# Redesigning a nanobody against an RNA-binding protein from Chloroflexota

Target, an RNA-binding protein from Chloroflexota: MVAKEGKMCLAKVYLSTNGQRELLVEEVTSLKIEGKMLHLRTLFGEQKEIAAAVREVDFQNSTITLDKLG

Starting nanobody, numbered sequentially from its first residue: QVQLQESGGGLVQPGGSLRLSCAASGDGFDTYPVGWYRQAPGHQRELVAVKVSEDLTAYTESVKGRFTISRDNARKMVYLQMNSLKPEDTAVYYCNASNDLFGEGEPGEGTYWGQGTQVTVSS

Folding the sequences together gives this model.
Amino acid sequence: MVAKEGKMCLAKVYLSTNGQRELLVEEVTSLKIEGKMLHLRTLFGEQKEIAAAVREVDFQNSTITLDKLG
Amino acid sequence: QVQLQESGGGLVQPGGSLRLSCAASGDGFDTYPVGWYRQAPGHQRELVAVKVSEDLTAYTESVKGRFTISRDNARKMVYLQMNSLKPEDTAVYYCNASNDLFGEGEPGEGTYWGQGTQVTVSS
């Protein structure tokens, strides 16, 4: 819903495992890609790290789908 | 770091095509997702296309099927092929390299912008 200064606003990030998607975290404001590690930050300042690849980005709906590595 | 310079903008008629180029210099370009953004007068800068990896490219809905982003790491170039141009595509186009999918990220490291190139689509 909320858009900020040219960023994808408050994204929902899903984890895809074996063809199923589950909501991993919402209200994400930053997703940094460093090698095989993703660093997510939420609106509330929480940070999460996950070994995953980005499978899909939907800028219209502010959703991101990840594939877990390993 | 990374320094970016766009070229290839110009005046073109509706239905026409342009190819934008973005020359990169500095260390680390090969590891960054790359993208193109645009800004029309009176509007905020908006995403046009991002190439996250060799296998993942995303476009804003209004340009799907008409624009293609590509990169050439050997020559340190990013391109935007724009076909079937419309007056609403008129804007300054900016090249971007960033490790944050949400665009600008925090000021400082990890996000870099070019100075922009003007595209005008008009009869």

Both the structures and the binding outcomes discussed here are computed, and no experiment stands behind them.

## Step 1: E109P

This mutation replaces a charged glutamate with proline late in CDR3, the nanobody's longest binding loop. The change is expected to leave binding about where it was, so Glu109 stays. Neither residue has a steady contact with the target, which probably explains why swapping a charge for a rigid ring matters so little here. The model does show two small gains elsewhere on the binder: Leu47 now packs against the target's Gly6, and Thr60 hydrogen-bonds to the target's Glu5. They don't add up to a predicted improvement.

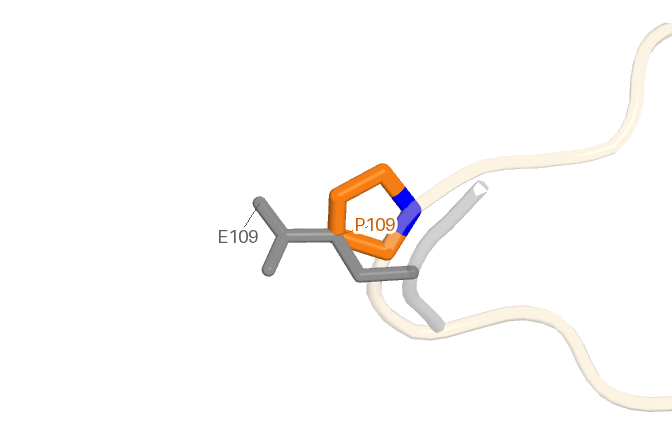
Close-up of the binder mutation E109P, with the old side chain in gray, the new one in orange and any target residues in blue, though none is close enough to be drawn. Throughout, dashed lines are the polar contacts of just the one model drawn; the text follows the consensus of the predictions, so the two can differ.

## Step 2: D100G

Here an aspartate in CDR3 becomes glycine, and the result is expected to be a weaker binder than the best design so far. Asp100 does a lot of work in the starting design. Its side chain hydrogen-bonds to the target's Ser30 and to the backbone of the target's Leu31, and it also lies against Ser30 and Lys32. Glycine has no side chain to do any of this, and the model can't place the variant with confidence. The likely reason for the drop is the loss of a polar, negatively charged group beside a serine and a lysine. Asp100 is kept.

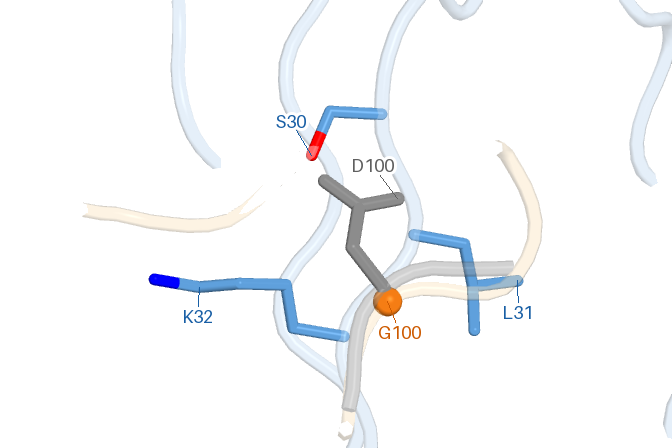
Close-up of the binder mutation D100G, with the target's Ser30, Leu31 and Lys32.

## Step 3: L56F and F102M

Two binder positions change together: Leu56 in CDR2 becomes phenylalanine, and Phe102 in CDR3 becomes methionine. The pair is predicted to bind less well than the best design so far, and neither mutation is carried forward. Before the change, Leu56 packs on the target's Val54 and Arg55, while Phe102 covers a broad patch made of the target's Met8, Ala11, Val28, Thr29, Ser30, Leu31 and Ile64. Afterwards the model offers no reliable placement for either new side chain. All four residues are largely hydrophobic, so polarity is not the obvious culprit, and this step can't say which mutation does the harm.

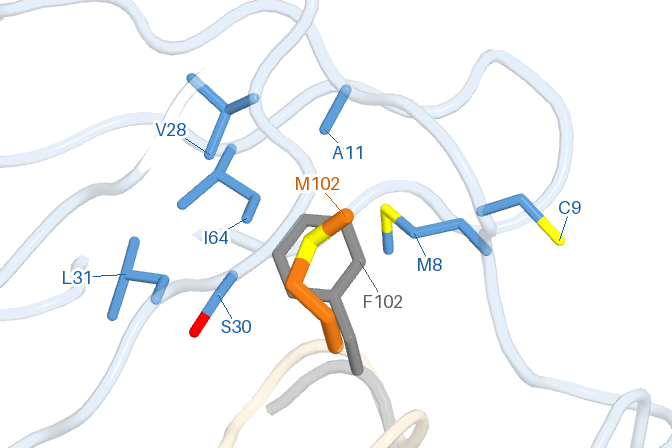
Close-up of the binder mutation F102M, with the target's Met8, Cys9, Ala11, Val28, Ser30, Leu31 and Ile64.

## Step 4: L56Q

With Leu56 in CDR2 changed to glutamine, the design is expected to be a weaker binder. Leucine gives the best design so far a greasy contact with the target's Val54 and Arg55. Glutamine is of similar size but polar, and the model no longer arrives at a dependable pose. A reasonable inference is that a polar amide is a poor trade for a hydrophobic side chain next to Val54. Leu56 remains in place.

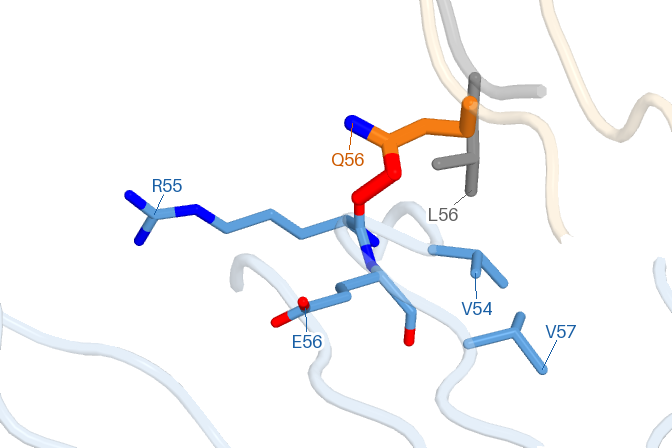
Close-up of the binder mutation L56Q, with the target's Val54, Arg55, Glu56 and Val57.

## Step 5: N99F

Asn99, near the start of CDR3, becomes phenylalanine. Computed binding gets worse, and the mutation is dropped. In the best design so far, the residue's listed contact is a hydrogen bond between its own backbone and the backbone of the target's Ile33, so the side chain itself is not credited with anything. Phenylalanine is much larger and aromatic, and the modelled complex is no longer well defined. Perhaps the added bulk disturbs a spot where the backbone has to come close to the target.

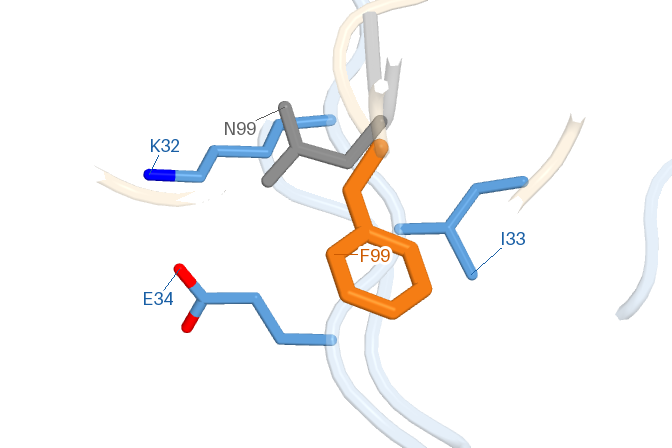
Close-up of the binder mutation N99F, with the target's Lys32, Ile33 and Glu34.

## Step 6: F102N

Phe102 in CDR3 turns into asparagine, and this variant too is expected to be a weaker binder than the best design so far. The phenylalanine reaches the target's Met8, Ala11, Val28, Thr29, Ser30, Leu31 and Ile64, a mostly apolar surface. Asparagine is smaller and polar, and the prediction gives no trustworthy position for it. The likely explanation is that an amide can't replace the hydrophobic contact this patch offers. Phe102 stays.

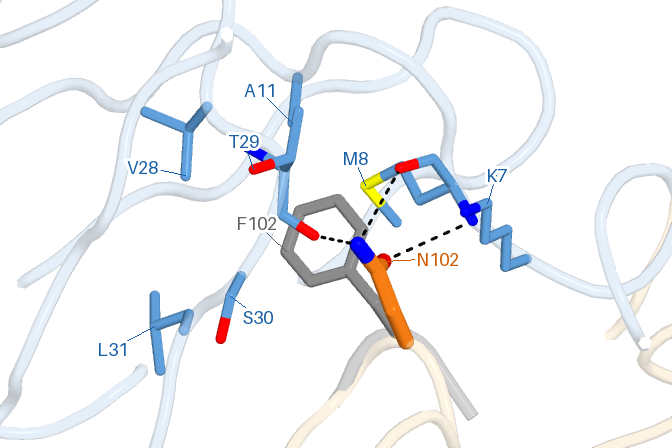
Close-up of the binder mutation F102N, with the target's Lys7, Met8, Ala11, Val28, Thr29, Ser30 and Leu31.

## Step 7: L56R and F102I

This step pairs an arginine at CDR2 position 56 with an isoleucine at CDR3 position 102. Together they are predicted to bind about as well as the best design so far, so neither is adopted. Arg56 still packs on the target's Arg55 but gives up Val54. Ile102 touches all seven target residues that Phe102 did, and the neighboring Gly103 gains a backbone-to-backbone hydrogen bond with the target's Thr29. One possible reading is that placing one positive charge beside another at position 56 offsets a benefit in CDR3, but the pair alone can't prove it.

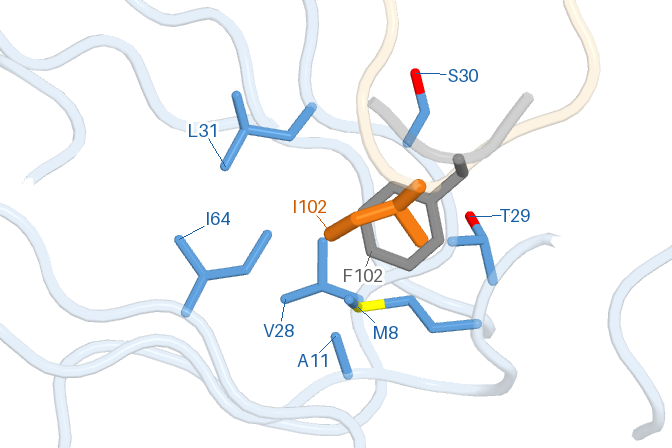
Close-up of the binder mutation F102I, with the target's Met8, Ala11, Val28, Thr29, Ser30, Leu31 and Ile64.

## Step 8: N99M and E104H

Both mutations are in CDR3: Asn99 becomes methionine and Glu104 becomes histidine. The double mutant is expected to be a weaker binder, and the best design so far is unchanged. Asn99 starts with its backbone hydrogen bond to the target's Ile33, while Glu104 has no lasting contact with the target. In the variant, neither new residue can be placed with confidence. Methionine is a longer, hydrophobic replacement for a polar residue, which may suit position 99 badly, but the histidine could also contribute.

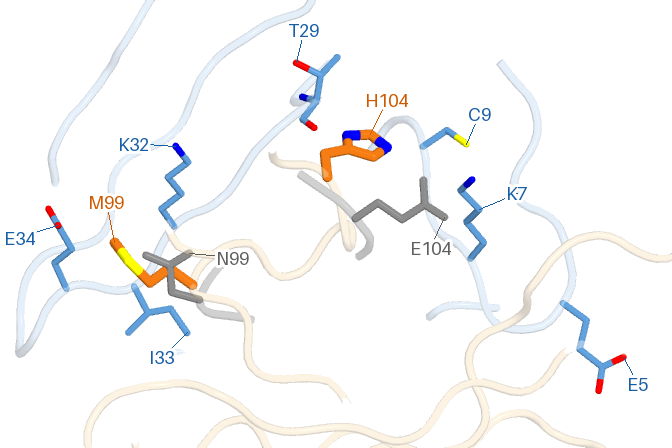
Close-up of the binder mutations N99M and E104H, with the target's Glu5, Lys7, Cys9, Thr29, Lys32, Ile33 and Glu34.

## Step 9: L56V

Leu56 in CDR2 is shortened to valine, and the design is now expected to be a stronger binder than the best design so far. Val56 is carried forward. It keeps the packing on the target's Val54 and Arg55 that leucine had, and nearby Ala58 on the binder picks up a contact with the target's Val57. Valine is hydrophobic like leucine but smaller, so the likely advantage is that it holds the greasy contact while letting this part of CDR2 sit well against the target.

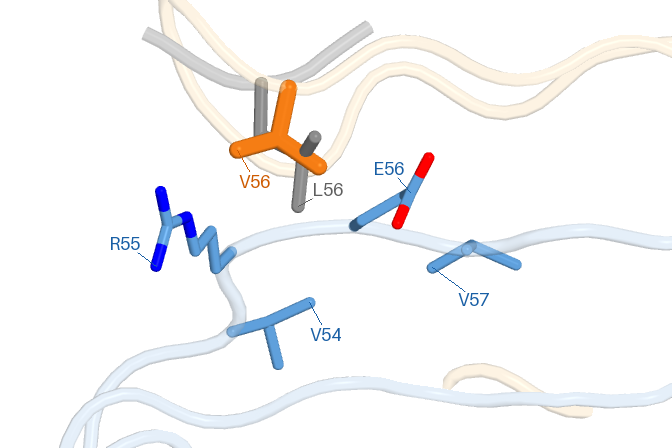
Close-up of the binder mutation L56V, with the target's Val54, Arg55, Glu56 and Val57.

## Step 10: N99P

On top of Val56, Asn99 in CDR3 is changed to proline. The model expects weaker binding, and asparagine is retained. The listed contact doesn't explain this: the backbone hydrogen bond between position 99 and the target's Ile33 is there both before and after. Proline's ring does restrict the backbone, so strain in the loop is a possible cause, but that is a guess from general chemistry and not something the contacts show.

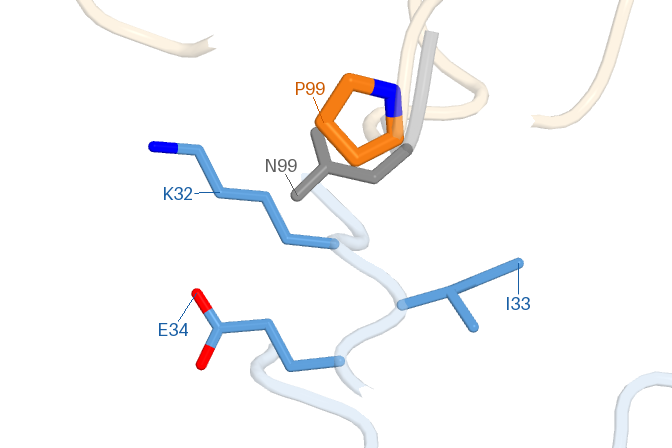
Close-up of the binder mutation N99P, with the target's Lys32, Ile33 and Glu34.

## Step 11: F102I

Phe102 becomes isoleucine again, this time alone and with Val56 already present. The variant is predicted to be a stronger binder, and Ile102 joins Val56 in the best design so far. The isoleucine still packs on the target's Met8, Ala11, Val28, Thr29, Ser30, Leu31 and Ile64, and its backbone now hydrogen-bonds with the backbone of the target's Lys7. Around it, Asp100 also gains a backbone hydrogen bond to Lys7, Gly103 pairs backbone-to-backbone with the target's Thr29, and Tyr37 in the framework packs on Lys7. It seems that a smaller, non-aromatic side chain covers the same patch while the loop makes more hydrogen bonds.

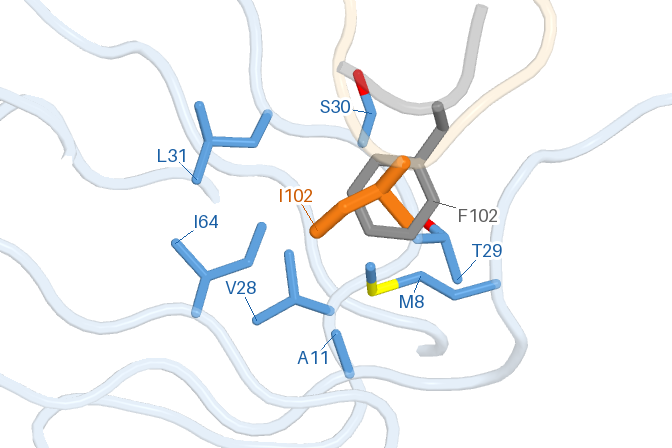
Close-up of the binder mutation F102I, with the target's Met8, Ala11, Val28, Thr29, Ser30, Leu31 and Ile64.

## Step 12: L101I and G103A

These two CDR3 mutations flank Ile102: Leu101 becomes isoleucine and Gly103 becomes alanine. The pair is expected to be a stronger binder than the best design so far, and both are carried forward. Ile101 keeps its backbone hydrogen bond with the target's Leu31 and its packing on Leu31 and Val54, but exchanges a contact with the target's Ile33 for one with Ile64. Ala103 keeps its backbone hydrogen bond to Lys7, loses the one with Thr29 and packs on Ser30 instead. Alanine's added methyl group plausibly accounts for that last contact, but the credit can't be divided between the two mutations.

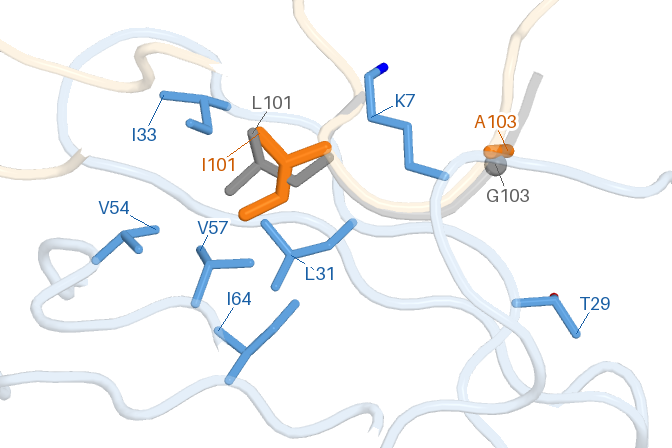
Close-up of the binder mutations L101I and G103A, with the target's Lys7, Thr29, Leu31, Ile33, Val54, Val57 and Ile64.

## Step 13: I102L

Changing Ile102 to leucine is a subtle swap, since the two side chains have the same atoms arranged differently. Even so, the result is expected to be a weaker binder, and Ile102 stays. Leu102 packs on the same seven target residues as before. What disappears is the hydrogen bonding to the target's Lys7 from the backbones of positions 102 and 100. Size and polarity hardly differ, so the side chain's shape may be what upsets these backbone contacts.

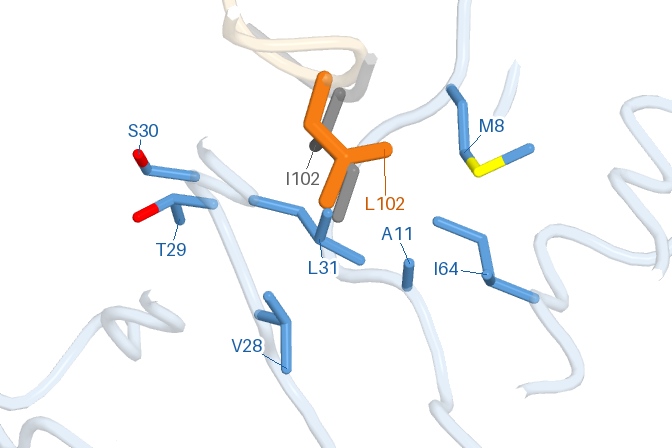
Close-up of the binder mutation I102L, with the target's Met8, Ala11, Val28, Thr29, Ser30, Leu31 and Ile64.

## Step 14: N99D and G108E

Asn99 becomes aspartate and Gly108 becomes glutamate, both in CDR3. The double mutant is predicted to bind less well than the best design so far, so neither change is kept. Asp99 retains what Asn99 had, namely packing on the target's Lys32 and a backbone hydrogen bond with Ile33. However, its negative charge now lies close to the target's Glu34, also negative, and that repulsion is a likely cost. Position 108 has no steady contact with the target before or after, though a contribution from Glu108 can't be excluded.

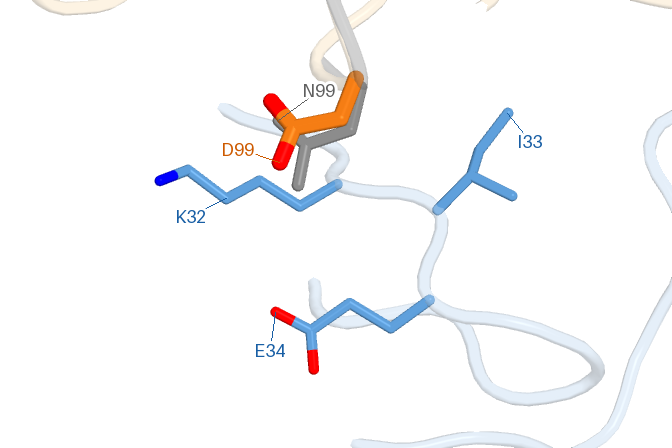
Close-up of the binder mutation N99D, with the target's Lys32, Ile33 and Glu34.

## Step 15: I102F

This mutation puts the original phenylalanine back at position 102, now with Val56, Ile101 and Ala103 around it. The design is expected to be a weaker binder, and Ile102 is retained. Phe102 again covers Met8, Ala11, Val28, Thr29, Ser30, Leu31 and Ile64 on the target, so the patch itself isn't abandoned. The losses are the backbone hydrogen bonds from positions 102 and 100 to the target's Lys7, along with Ile101's packing on Val54. The larger aromatic ring probably fits less comfortably with these neighboring contacts.

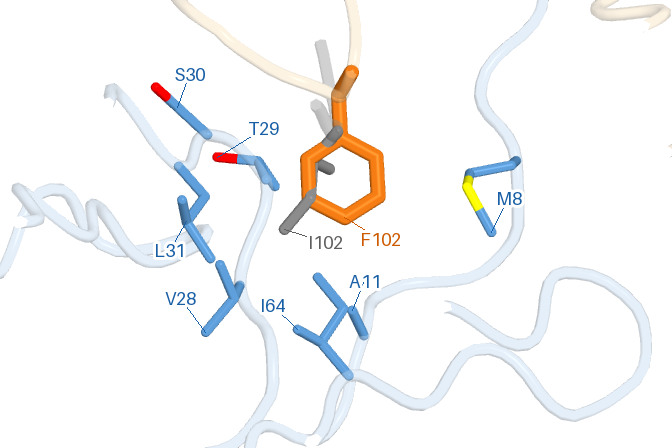
Close-up of the binder mutation I102F, with the target's Met8, Ala11, Val28, Thr29, Ser30, Leu31 and Ile64.

## Step 16: G105D

Gly105, further along CDR3, becomes aspartate. Predicted affinity is essentially unchanged, and glycine stays. Position 105 has no steady contact with the target in either version. Two salt bridges do appear elsewhere, one from the binder's Asp100 to the target's Lys32 and one from the binder's Glu106 to the target's Arg41. These opposite-charge pairs look favorable on paper, yet the prediction shows no overall benefit, and the contacts don't say why.

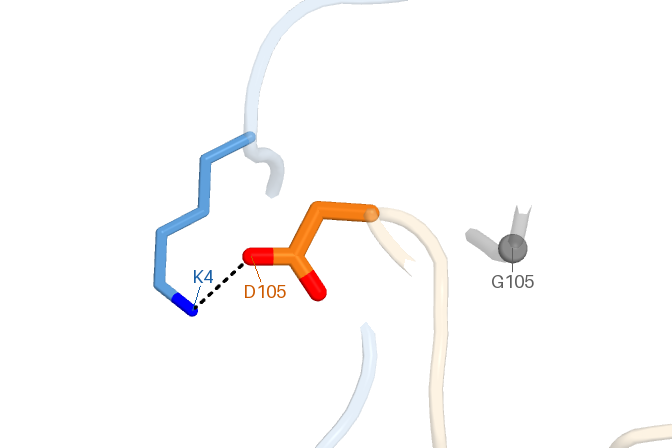
Close-up of the binder mutation G105D, with the old binder laid onto the new pose and the target's Lys4 drawn.

## Step 17: Y59F

Tyr59 in CDR2 loses its hydroxyl group and becomes phenylalanine. The variant is expected to be about as strong a binder as the best design so far, which keeps its tyrosine. Both side chains only graze the target's own Phe59. With so little contact at stake, removing one polar group likely has little to act on.

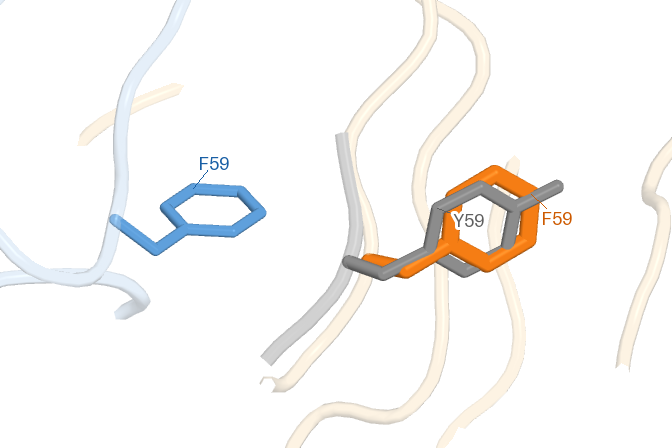
Close-up of the binder mutation Y59F, with the target's Phe59.

## Step 18: V56L

Val56 in CDR2 goes back to the leucine of the starting design. This time the design is expected to be a far weaker binder, and valine is kept. Val56 packs on the target's Val54 and Arg55, whereas the model finds no convincing placement for Leu56. The greater length of leucine is the plausible problem. The size of the drop is harder to explain, since the starting design carried Leu56 with a defined pose. The CDR3 changes made since then may leave less room for it.

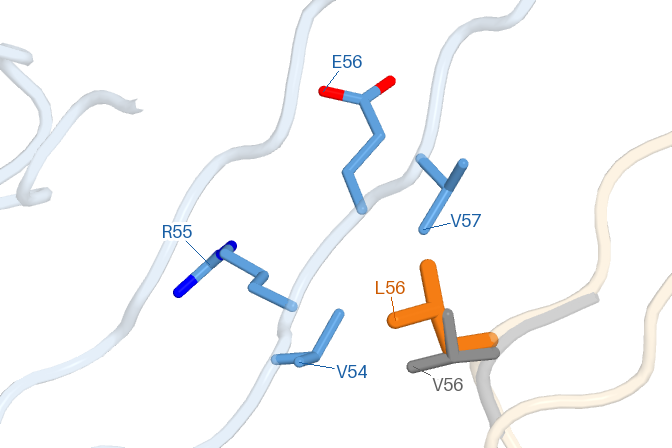
Close-up of the binder mutation V56L, with the variant laid onto the earlier design's pose and the target's Val54, Arg55, Glu56 and Val57 drawn.

## Step 19: I102D

Ile102 in CDR3 becomes aspartate, and the prediction is for a far weaker binder. Ile102 sits on Met8, Ala11, Val28, Thr29, Ser30, Leu31 and Ile64 of the target, with its backbone bonded to Lys7. Aspartate is smaller and charged, and the model no longer yields a credible complex. The probable reason is that a negative charge is badly matched to a mostly hydrophobic patch. Ile102 stays.

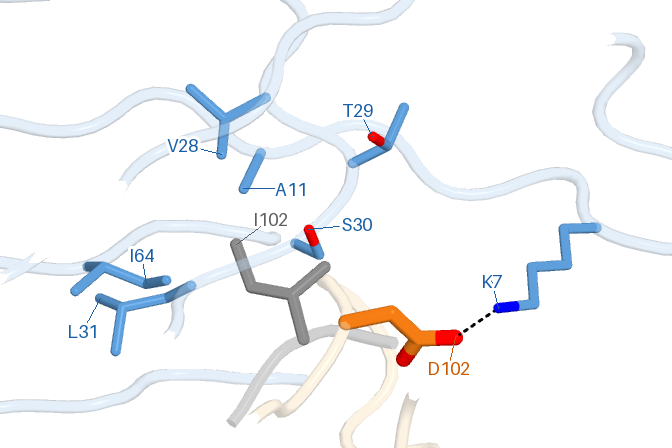
Close-up of the binder mutation I102D, with the target's Lys7, Ala11, Val28, Thr29, Ser30, Leu31 and Ile64.

## The final design

The best design overall is the one from step 12, carrying L56V, L101I, F102I and G103A. It is expected to be a far stronger binder than the starting nanobody, with moderate confidence in its modelled interface.

Final nanobody: QVQLQESGGGLVQPGGSLRLSCAASGDGFDTYPVGWYRQAPGHQRELVAVKVSEDVTAYTESVKGRFTISRDNARKMVYLQMNSLKPEDTAVYYCNASNDIIAEGEPGEGTYWGQGTQVTVSS

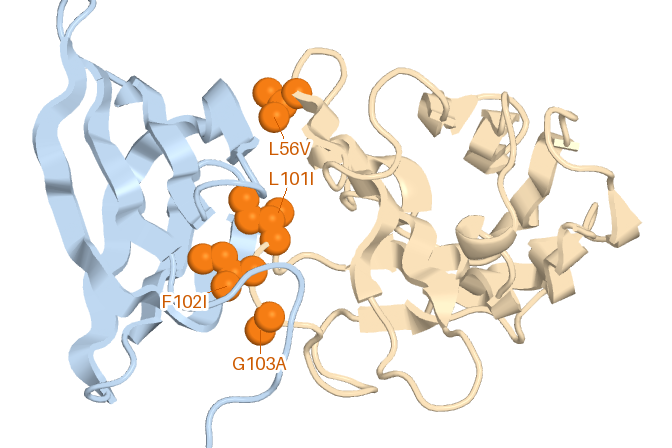
The whole final complex, with the target in pale blue, the binder in pale orange and the side chains that differ from the start as orange spheres.

## What this target wants from a binder

The predictions favor a compact, hydrophobic CDR3 tip backed by a small hydrophobic residue in CDR2. Position 102 is the clearest case. It faces the target's Met8, Ala11, Val28, Leu31 and Ile64, and isoleucine does best there. Leucine and phenylalanine cover the same patch but are predicted to be weaker, while asparagine and especially aspartate suit it poorly. Covering the patch is therefore not enough: the better designs also keep the backbone hydrogen bonds to the target's Lys7.

At position 56, beside the target's Val54 and Arg55, valine is favored over leucine, and glutamine fares worse than leucine. Phenylalanine and arginine were tried only alongside changes at 102, so the evidence on them is weaker.

Asp100 is worth keeping for its side-chain hydrogen bonds to Ser30 and the backbone of Leu31, although glycine is the only alternative tried. Asn99 also looks best left alone. Phenylalanine and proline are each predicted to weaken binding there, as are methionine and aspartate in combination with other mutations, and an added negative charge near the target's Glu34 is a sensible thing to avoid. Isoleucine at 101 and alanine at 103 are favored as a pair, with their separate contributions unknown.

Positions 59, 105 and 109 have little or no direct contact with the target, and the single changes tried there are predicted to make little difference. Effort is better spent on the residues that touch the target's hydrophobic patch and the strand around Leu31.